The target is a YbjN domain-containing protein from Myxococcales. Its binding site spans a stretch of β-sheet, neighboring helices and the loops around them.

Target sequence: MGQLFDALERYFEDDDWHSERRDETTLEFRVDYGEGREWGCLALAIEDAEQFLFYSVLLERAPEDRRAELGEFVIRANYGLQVGNFELDLDDGEVRFKTSIDVEGTSLDHQLWRNLVDLNLMMMGVYYDGLMAVIGGDKTAAEAIAAIESRETSDA

The starting design is a 94-residue minibinder that meets this site with one strand and two helices: DPHRYRRFNSKIIRALFPLFAQLIAAYRELKKEKDEEAKEKVEMIESFLKEILSAFDLDDPDAMREVAEEIQEFLEEIGYPPFKFDFDDDDDDR

Backbone model:
Amino acid sequence: MGQLFDALERYFEDDDWHSERRDETTLEFRVDYGEGREWGCLALAIEDAEQFLFYSVLLERAPEDRRAELGEFVIRANYGLQVGNFELDLDDGEVRFKTSIDVEGTSLDHQLWRNLVDLNLMMMGVYYDGLMAVIGGDKTAAEAIAAIESRETSDA
Amino acid sequence: DPHRYRRFNSKIIRALFPLFAQLIAAYRELKKEKDEEAKEKVEMIESFLKEILSAFDLDDPDAMREVAEEIQEFLEEIGYPPFKFDFDDDDDDR
Repeated sequence: MGQLFDALERYFEDDDWHSERRDETTLEFRVDYGEGREWGCLALAIEDAEQFLFYSVLLERAPEDRRAELGEFVIRANYGLQVGNFELDLDDGEVRFKTSIDVEGTSLDHQLWRNLVDLNLMMMGVYYDGLMAVIGGDKTAAEAIAAIESRETSDA
Repeated sequence: DPHRYRRFNSKIIRALFPLFAQLIAAYRELKKEKDEEAKEKVEMIESFLKEILSAFDLDDPDAMREVAEEIQEFLEEIGYPPFKFDFDDDDDDR
């Protein structure tokens, strides 16, 4: 185990998170947001790069014929965010939200890390219903963003 | 496992989500403007986003209600429609 991974593990233990080690660099979590809203999370320590990453990962992969529309959703959601971003893998349909920090020349401050983790969870929670609506074909990207952000959408 | 999810009181968080989304939308639009009034509003939005995260971290319904009310007043003042939210159901289950 690396020094950064040990620090990451101590943070989550101190914060009462029940995590599982996925490998030498990665802790795994599950989030249950209620009413069927559930996703996975990964926390990574990358020793050589001196970086910590946190991902909220949608459990369902986007079907191939929905990936272009979901790509538009992700672009709309990301624009203007100061910290973090959604990512979509067009090859396998995985959708996730990433926050990260480079700690080169310093150490992991627990409050800074907590802020990145909390923001990550909030962003996935805010956009979750929109992601699922676009994946399911119930809404276009524009309709889903408008519904989440309280904007009017002119469809017909 | 309730301890894996302790920060996700779904009813309280769901009440804050429309406000968080509206703050993000407002932030996007106001960042395009260059005048001092717009800059002040942007700074207020950044402060409100931090307050939401702080209230979320504390898992304190009273703090979340106070933050939600302040944000709602701000958003109405700058032209966003009000949201109705309900905190009452979250405290019944133990």

All structures and outcomes here come from computational prediction, and none is measured. Each mutant is compared with the baseline, the best design so far.

## Mutant 1: A21I, F83N

Binder A21, in helix 1, rests against target I148 and E149; loop residue F83 has no steady contact. The model expects binding to fall sharply, so neither swap stays. No reliable pose emerges. Isoleucine may crowd the interface, though F83N could also contribute.

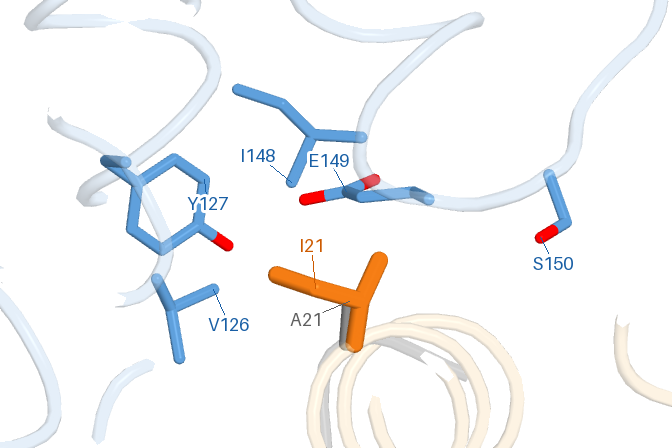
A21I overlaid on the baseline pose, with the old side chain gray, the new one orange, and target V126, I148 and E149 blue. Throughout, dashed lines are the polar contacts of just the one model drawn; a bond that most other predictions lack is treated as absent in the text.

## Mutant 2: R7S, E29R

The binder's strand residue R7 salt-bridges target D118 near R114, while E29 in helix 1 grazes target R151. The predicted verdict is neutral, and the baseline stands. S7 only brushes target D32. Losing the bridge may be offset by less repulsion from target R114.

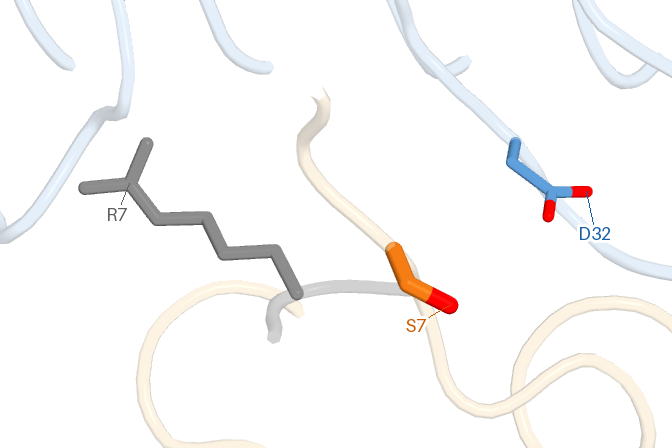
R7S beside target D32, with the old binder overlaid on the new pose.

## Mutant 3: Y5R, E29V

The binder's strand residue Y5 lies against target R30, V31 and D32; E29 grazes target R151. These swaps likely leave predicted binding unchanged and are not kept. R5 forms salt bridges with target D32 and E38, perhaps just repaying the lost aromatic packing.

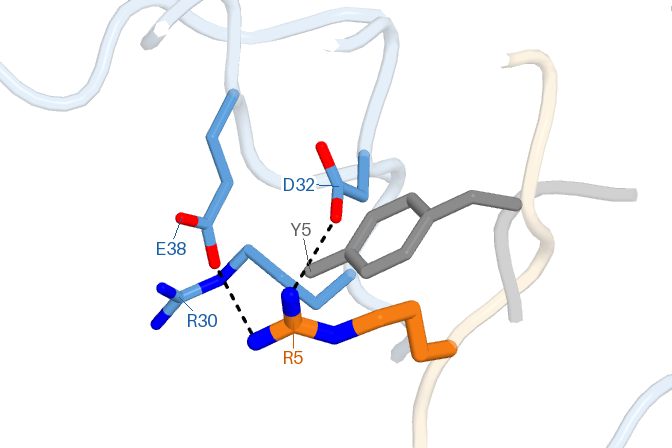
Y5R near target R30, D32 and E38, with the old binder overlaid on the new pose.

## Mutant 4: F20Y, A21G

In binder helix 1, F20 covers target M122, M123 and V126, and A21 meets target I148 and E149. This one is a keeper, predicted to bind far better, and becomes the baseline. Y20 retains the same partners, G21 makes little contact, and binder I24 reaches target L81. Glycine may let the helix settle better, consistent with mutant 1, but neither swap is tested alone.

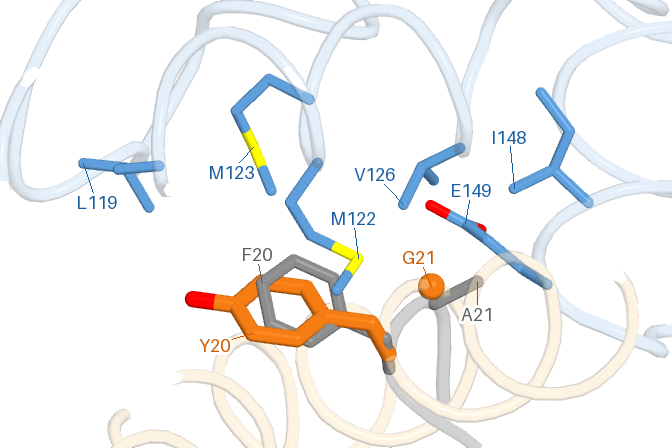
F20Y and A21G with target M122, M123, V126, I148 and E149.

## Mutant 5: F8L, R28M

The binder's strand residue F8 touches target Y33. R28, in helix 1, hydrogen-bonds to the target backbone at A77 and Y79 and salt-bridges E149. The model expects a steep fall in binding, so both swaps go. The pose shifts, and although L8 gains contacts, M28 merely grazes target Q82. Losing arginine's charge and hydrogen bonds is a plausible cause.

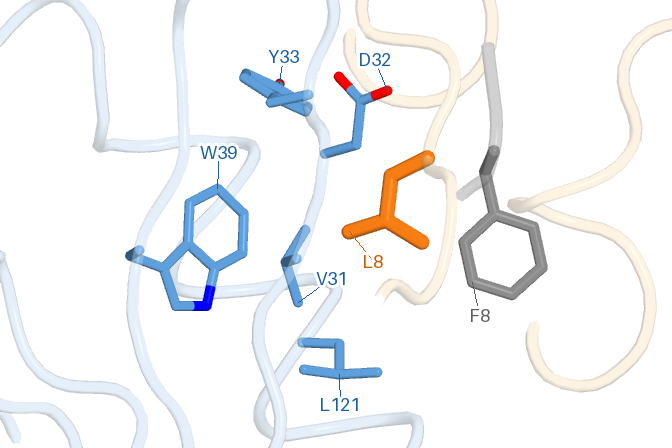
F8L among target V31, D32, Y33, W39 and L121.

## Mutant 6: D1M, R6V

Binder D1 brushes target E20, and strand residue R6 leans on target W17. The computed verdict is strongly destabilizing for binding, and the baseline stays. The model cannot place this binder confidently, so contacts offer no explanation.

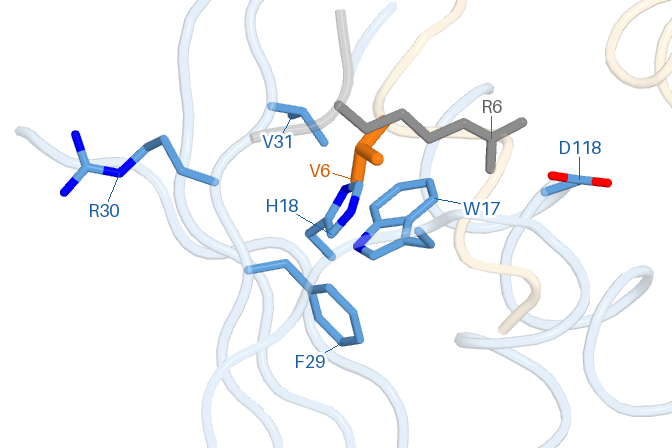
R6V overlaid on the baseline pose near target W17, R30 and V31.

## Mutant 7: Y5L, R28K

Binder Y5 touches target R30, while R28 holds target E149 and the backbone of A77 and Y79. Going by the model, the pair likely has no effect on binding, and it is set aside. L5 lies along the target sheet; K28 keeps arginine's interactions and adds the target R76 backbone. Lysine appears able to do the same job.

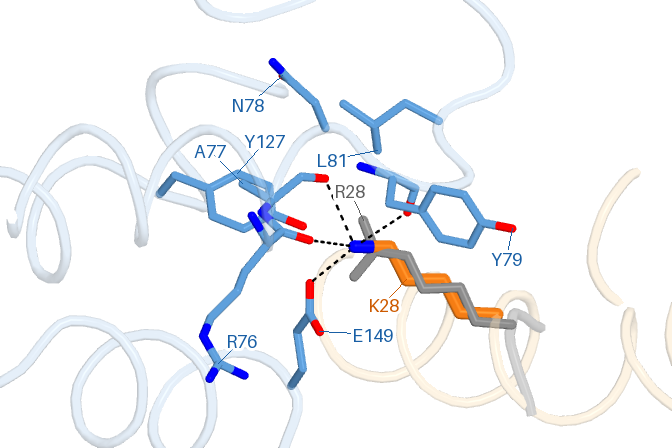
R28K with target R76, A77, Y79 and E149.

## Mutant 8: Y20R, Y27F, F56I

Binder Y20 covers target M122, M123 and V126, and Y27 hydrogen-bonds to target Q82. F56, in helix 2, contacts target Y33, D118, L121 and M122. This mutant is dropped, with far worse predicted binding. There is no dependable pose. Putting arginine on a hydrophobic patch is a reasonable suspect, but the other swaps may share the blame.

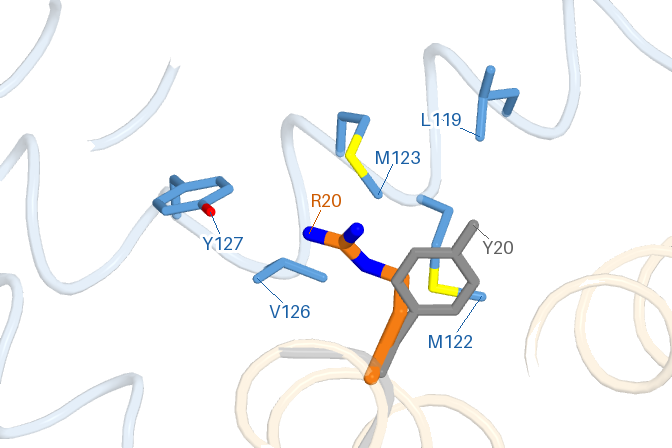
Y20R overlaid on the baseline pose against target M122, M123 and V126.

## Mutant 9: R28K, F56Y

Binder R28 engages target A77, Y79 and E149; F56 sits against target Y33, D118, L121 and M122. Binding is expected to hold, so the baseline is unchanged. K28 again preserves the polar network. Y56 hydrogen-bonds to target Y33 but loses L121, possibly an even trade.

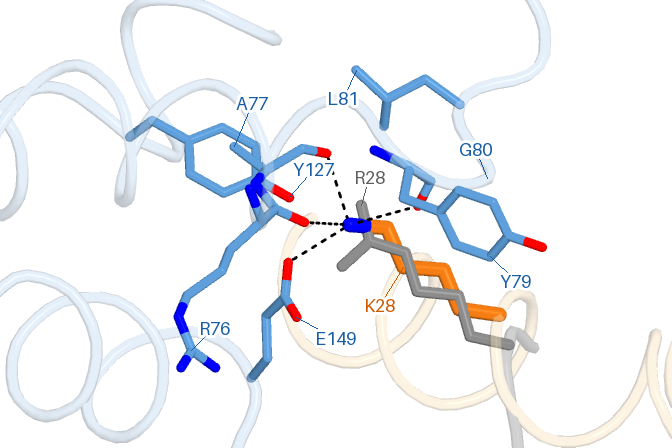
R28K with target R76, A77, Y79, G80 and E149.

## Mutant 10: R4D, Q22L

The binder's strand residue R4 sits near the like-charged target R30, and Q22 in helix 1 hydrogen-bonds to target S150. The prediction is a large loss of binding, and neither swap is kept. Without a trustworthy pose the cause is unclear, though leucine's side chain cannot supply that hydrogen bond.

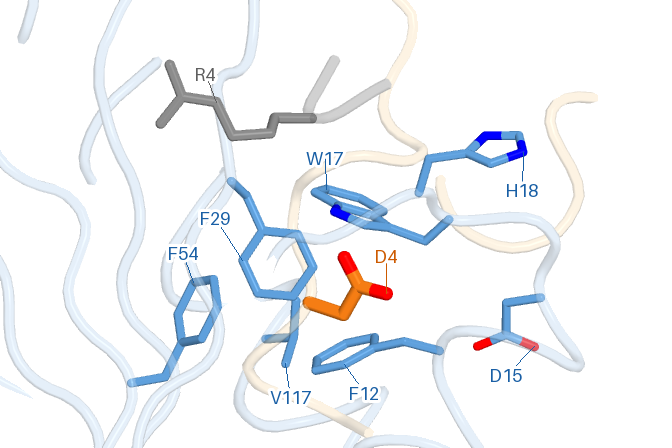
R4D overlaid on the baseline pose near target D15, W17, H18 and F29.

## Mutant 11: R4L, E29P, D57E

Binder R4 neighbors target R30, E29 salt-bridges target R151, and D57 in helix 2 contacts target R114 and D118. The model suggests these swaps diminish binding, so they are discarded. L4 pairs with the target R30 backbone and E57 keeps a bridge to target R114, but P29 loses its partner. Proline may also distort helix 1, where I24 loses contact with target M123.

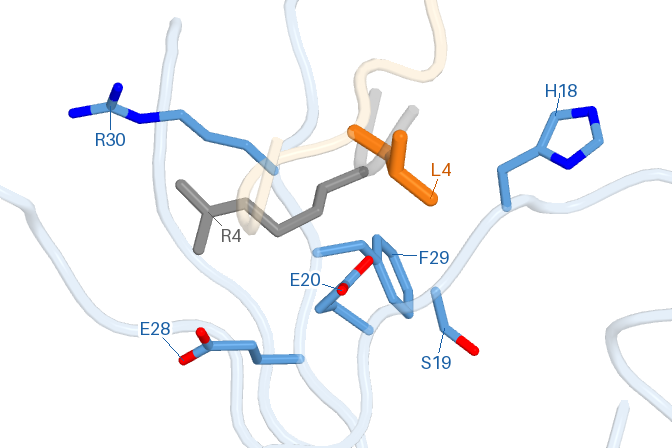
R4L beside target H18, S19, F29 and R30.

## Mutant 12: L53D, F56L, D57N

In binder helix 2, L53 touches target L119 and M122, F56 spans target Y33 and the helix around M122, and D57 salt-bridges target R114. This is one to drop, as predicted binding is worse. The binder adopts a different pose, with D53 near target D118 and N57 out of steady contact. Replacing a hydrophobic contact with charge repulsion probably contributes.

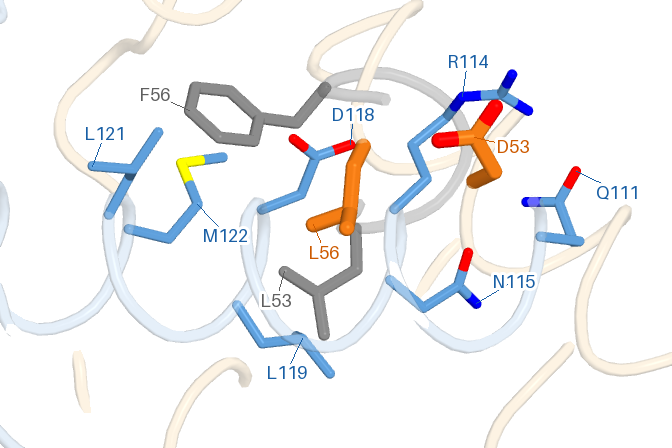
F56L and L53D with target R114, D118, L119 and M122.

## Mutant 13: Y27Q, R28K

Binder Y27 both rests on and hydrogen-bonds to target Q82; R28 holds target A77, Y79 and E149. The model expects binding to rise, and both swaps join the baseline. Q27 keeps the hydrogen bond, while K28 adds target G80 and the R76 backbone. Since both earlier R28K mutants come out neutral, the slimmer Q27, or the combination, may make the difference.

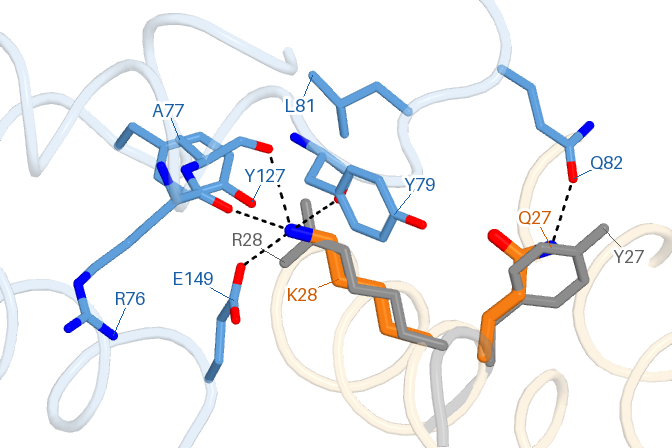
R28K and Y27Q with target R76, A77, Y79, Q82 and E149.

## Mutant 14: R6Y, F17N, F56K

Binder R6 touches target W17 and V31 and pairs backbones with R30 and D32. F17, in helix 1, and F56 both contact target Y33 and M122. The modelled verdict is destabilizing for binding, so the baseline stays. N17 hydrogen-bonds to target Y33 and K56 salt-bridges target D118, but Y6 loses the strand pairing. The polar gains may not repay that loss and the missing phenyl rings.

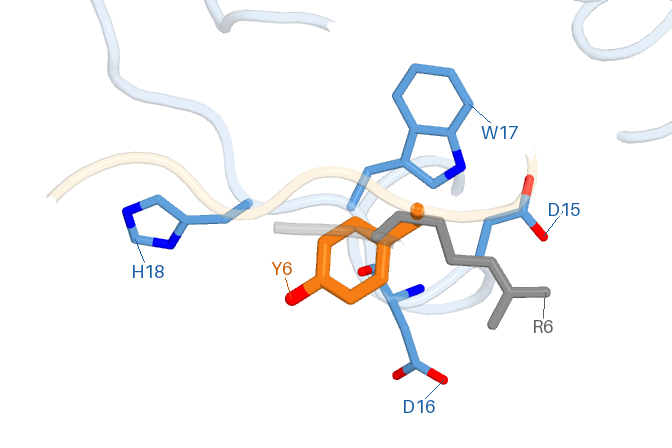
R6Y near target D15, W17 and H18, with the old binder overlaid on the new pose.

## Mutant 15: P2K, A25G, F56Q

Binder P2, in a loop, has no steady partner; A25 in helix 1 touches target E149, and F56 meets target Y33, D118, L121 and M122. From what the model says, the trio likely enhances binding, and all three carry forward. K2 remains free, G25 and Q56 make only glancing contacts, and binder F17 and F83 gain target V126 and R151, respectively. Less bulk may improve the seating, though no single swap can be credited.

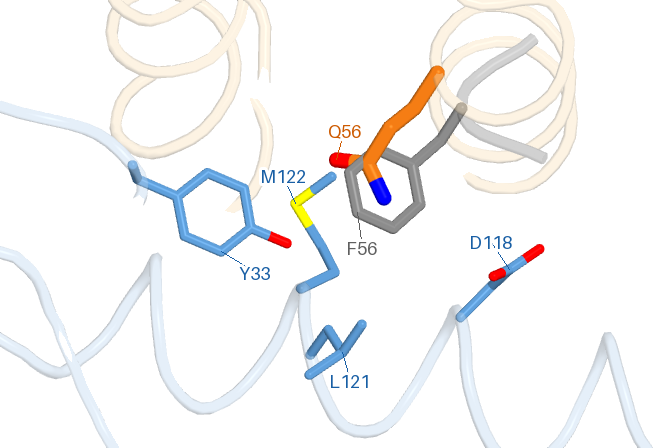
F56Q with target Y33, D118, L121 and M122.

## Mutant 16: E46R, Q56M

In binder helix 2, E46 grazes target Q82, and Q56 skims target Y33, D118 and M122. The pair is dropped for weaker predicted binding. M56 settles on target M122 and R46 stays peripheral, while binder Y5 and R14 lose hydrogen bonds to target R30 and Y33. The local contacts do not explain the decline.

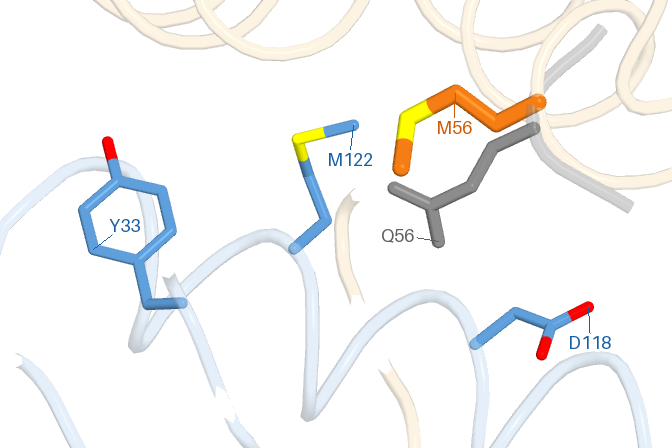
Q56M with target Y33, D118 and M122.

## Mutant 17: R4P, L30F, E43Q

Binder R4 now touches target E20 and pairs with the R30 backbone; helical residues L30 and E43 lack steady target contacts. Binding is expected to fall, so the baseline remains. The pose shifts, P4 disengages, and binder Y5 loses its hydrogen bonds to target R30 and E38. Proline lacks a backbone NH and plausibly disrupts the strand pairing.

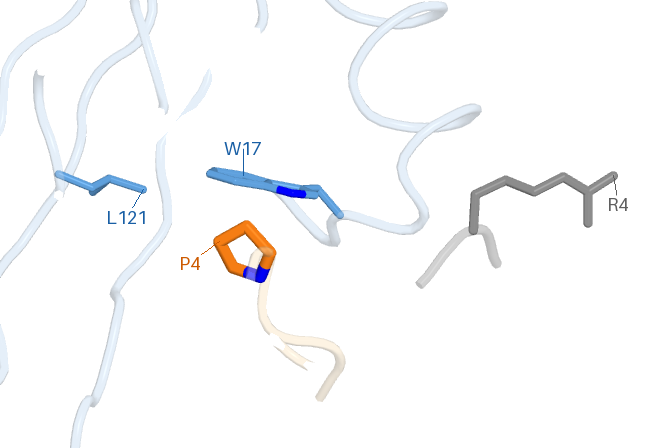
R4P with target W17 and L121, with the old binder overlaid on the new pose.

## Mutant 18: Q27M, E46D, I52E

Binder Q27 hydrogen-bonds to target Q82; in helix 2, E46 grazes that same residue and I52 brushes target M122. The predicted verdict is weaker binding, and the swaps are rejected. D46 takes over the hydrogen bond to target Q82, but binder K31 loses its own, and L53 leaves target M122. The new charge at 52 may suit this hydrophobic neighborhood poorly.

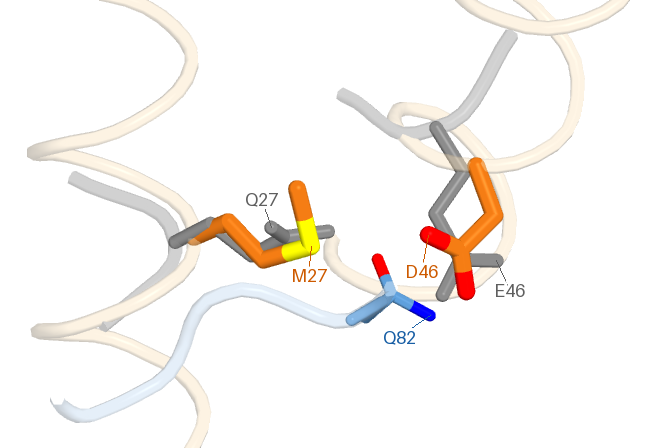
E46D and Q27M around target Q82.

## The resulting design

The best design is mutant 15, which carries P2K, F20Y, A21G, A25G, Y27Q, R28K and F56Q. It has a confidently modelled interface and is predicted to bind far better than the start.

Final sequence: DKHRYRRFNSKIIRALFPLYGQLIGAQKELKKEKDEEAKEKVEMIESFLKEILSAQDLDDPDAMREVAEEIQEFLEEIGYPPFKFDFDDDDDDR

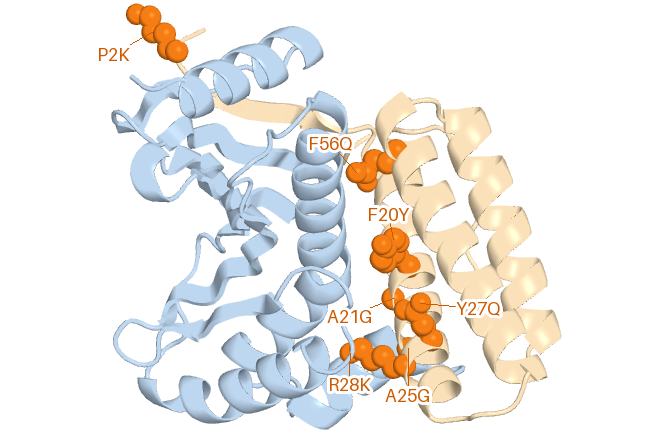
The final complex, with the target pale blue, the binder pale orange, and side chains that differ from the start as orange spheres.

The predictions favor a binder strand whose positions 4, 6 and 8 pair with the target backbone at R30 and D32. Binder positions 5 and 7 look more tolerant of change. In helix 1, they favor aromatic or hydrophobic side chains at 17, 20 and 24, covering target Y33, M122, M123 and V126, with very small residues at binder positions 21 and 25.

Farther along, they favor lysine or arginine at binder position 28 to engage target E149 and the backbone around A77, plus hydrogen-bonding side chains at 27 and 31 for target Q82. In binder helix 2, leucine at 53 suits target L119 and M122, while 56 need not be aromatic.

The changes to avoid, each inferred from combined swaps, are proline at binder position 4 or 29, bulk at 21, charge at 20, 52 or 53, and loss of the positive charge at 28.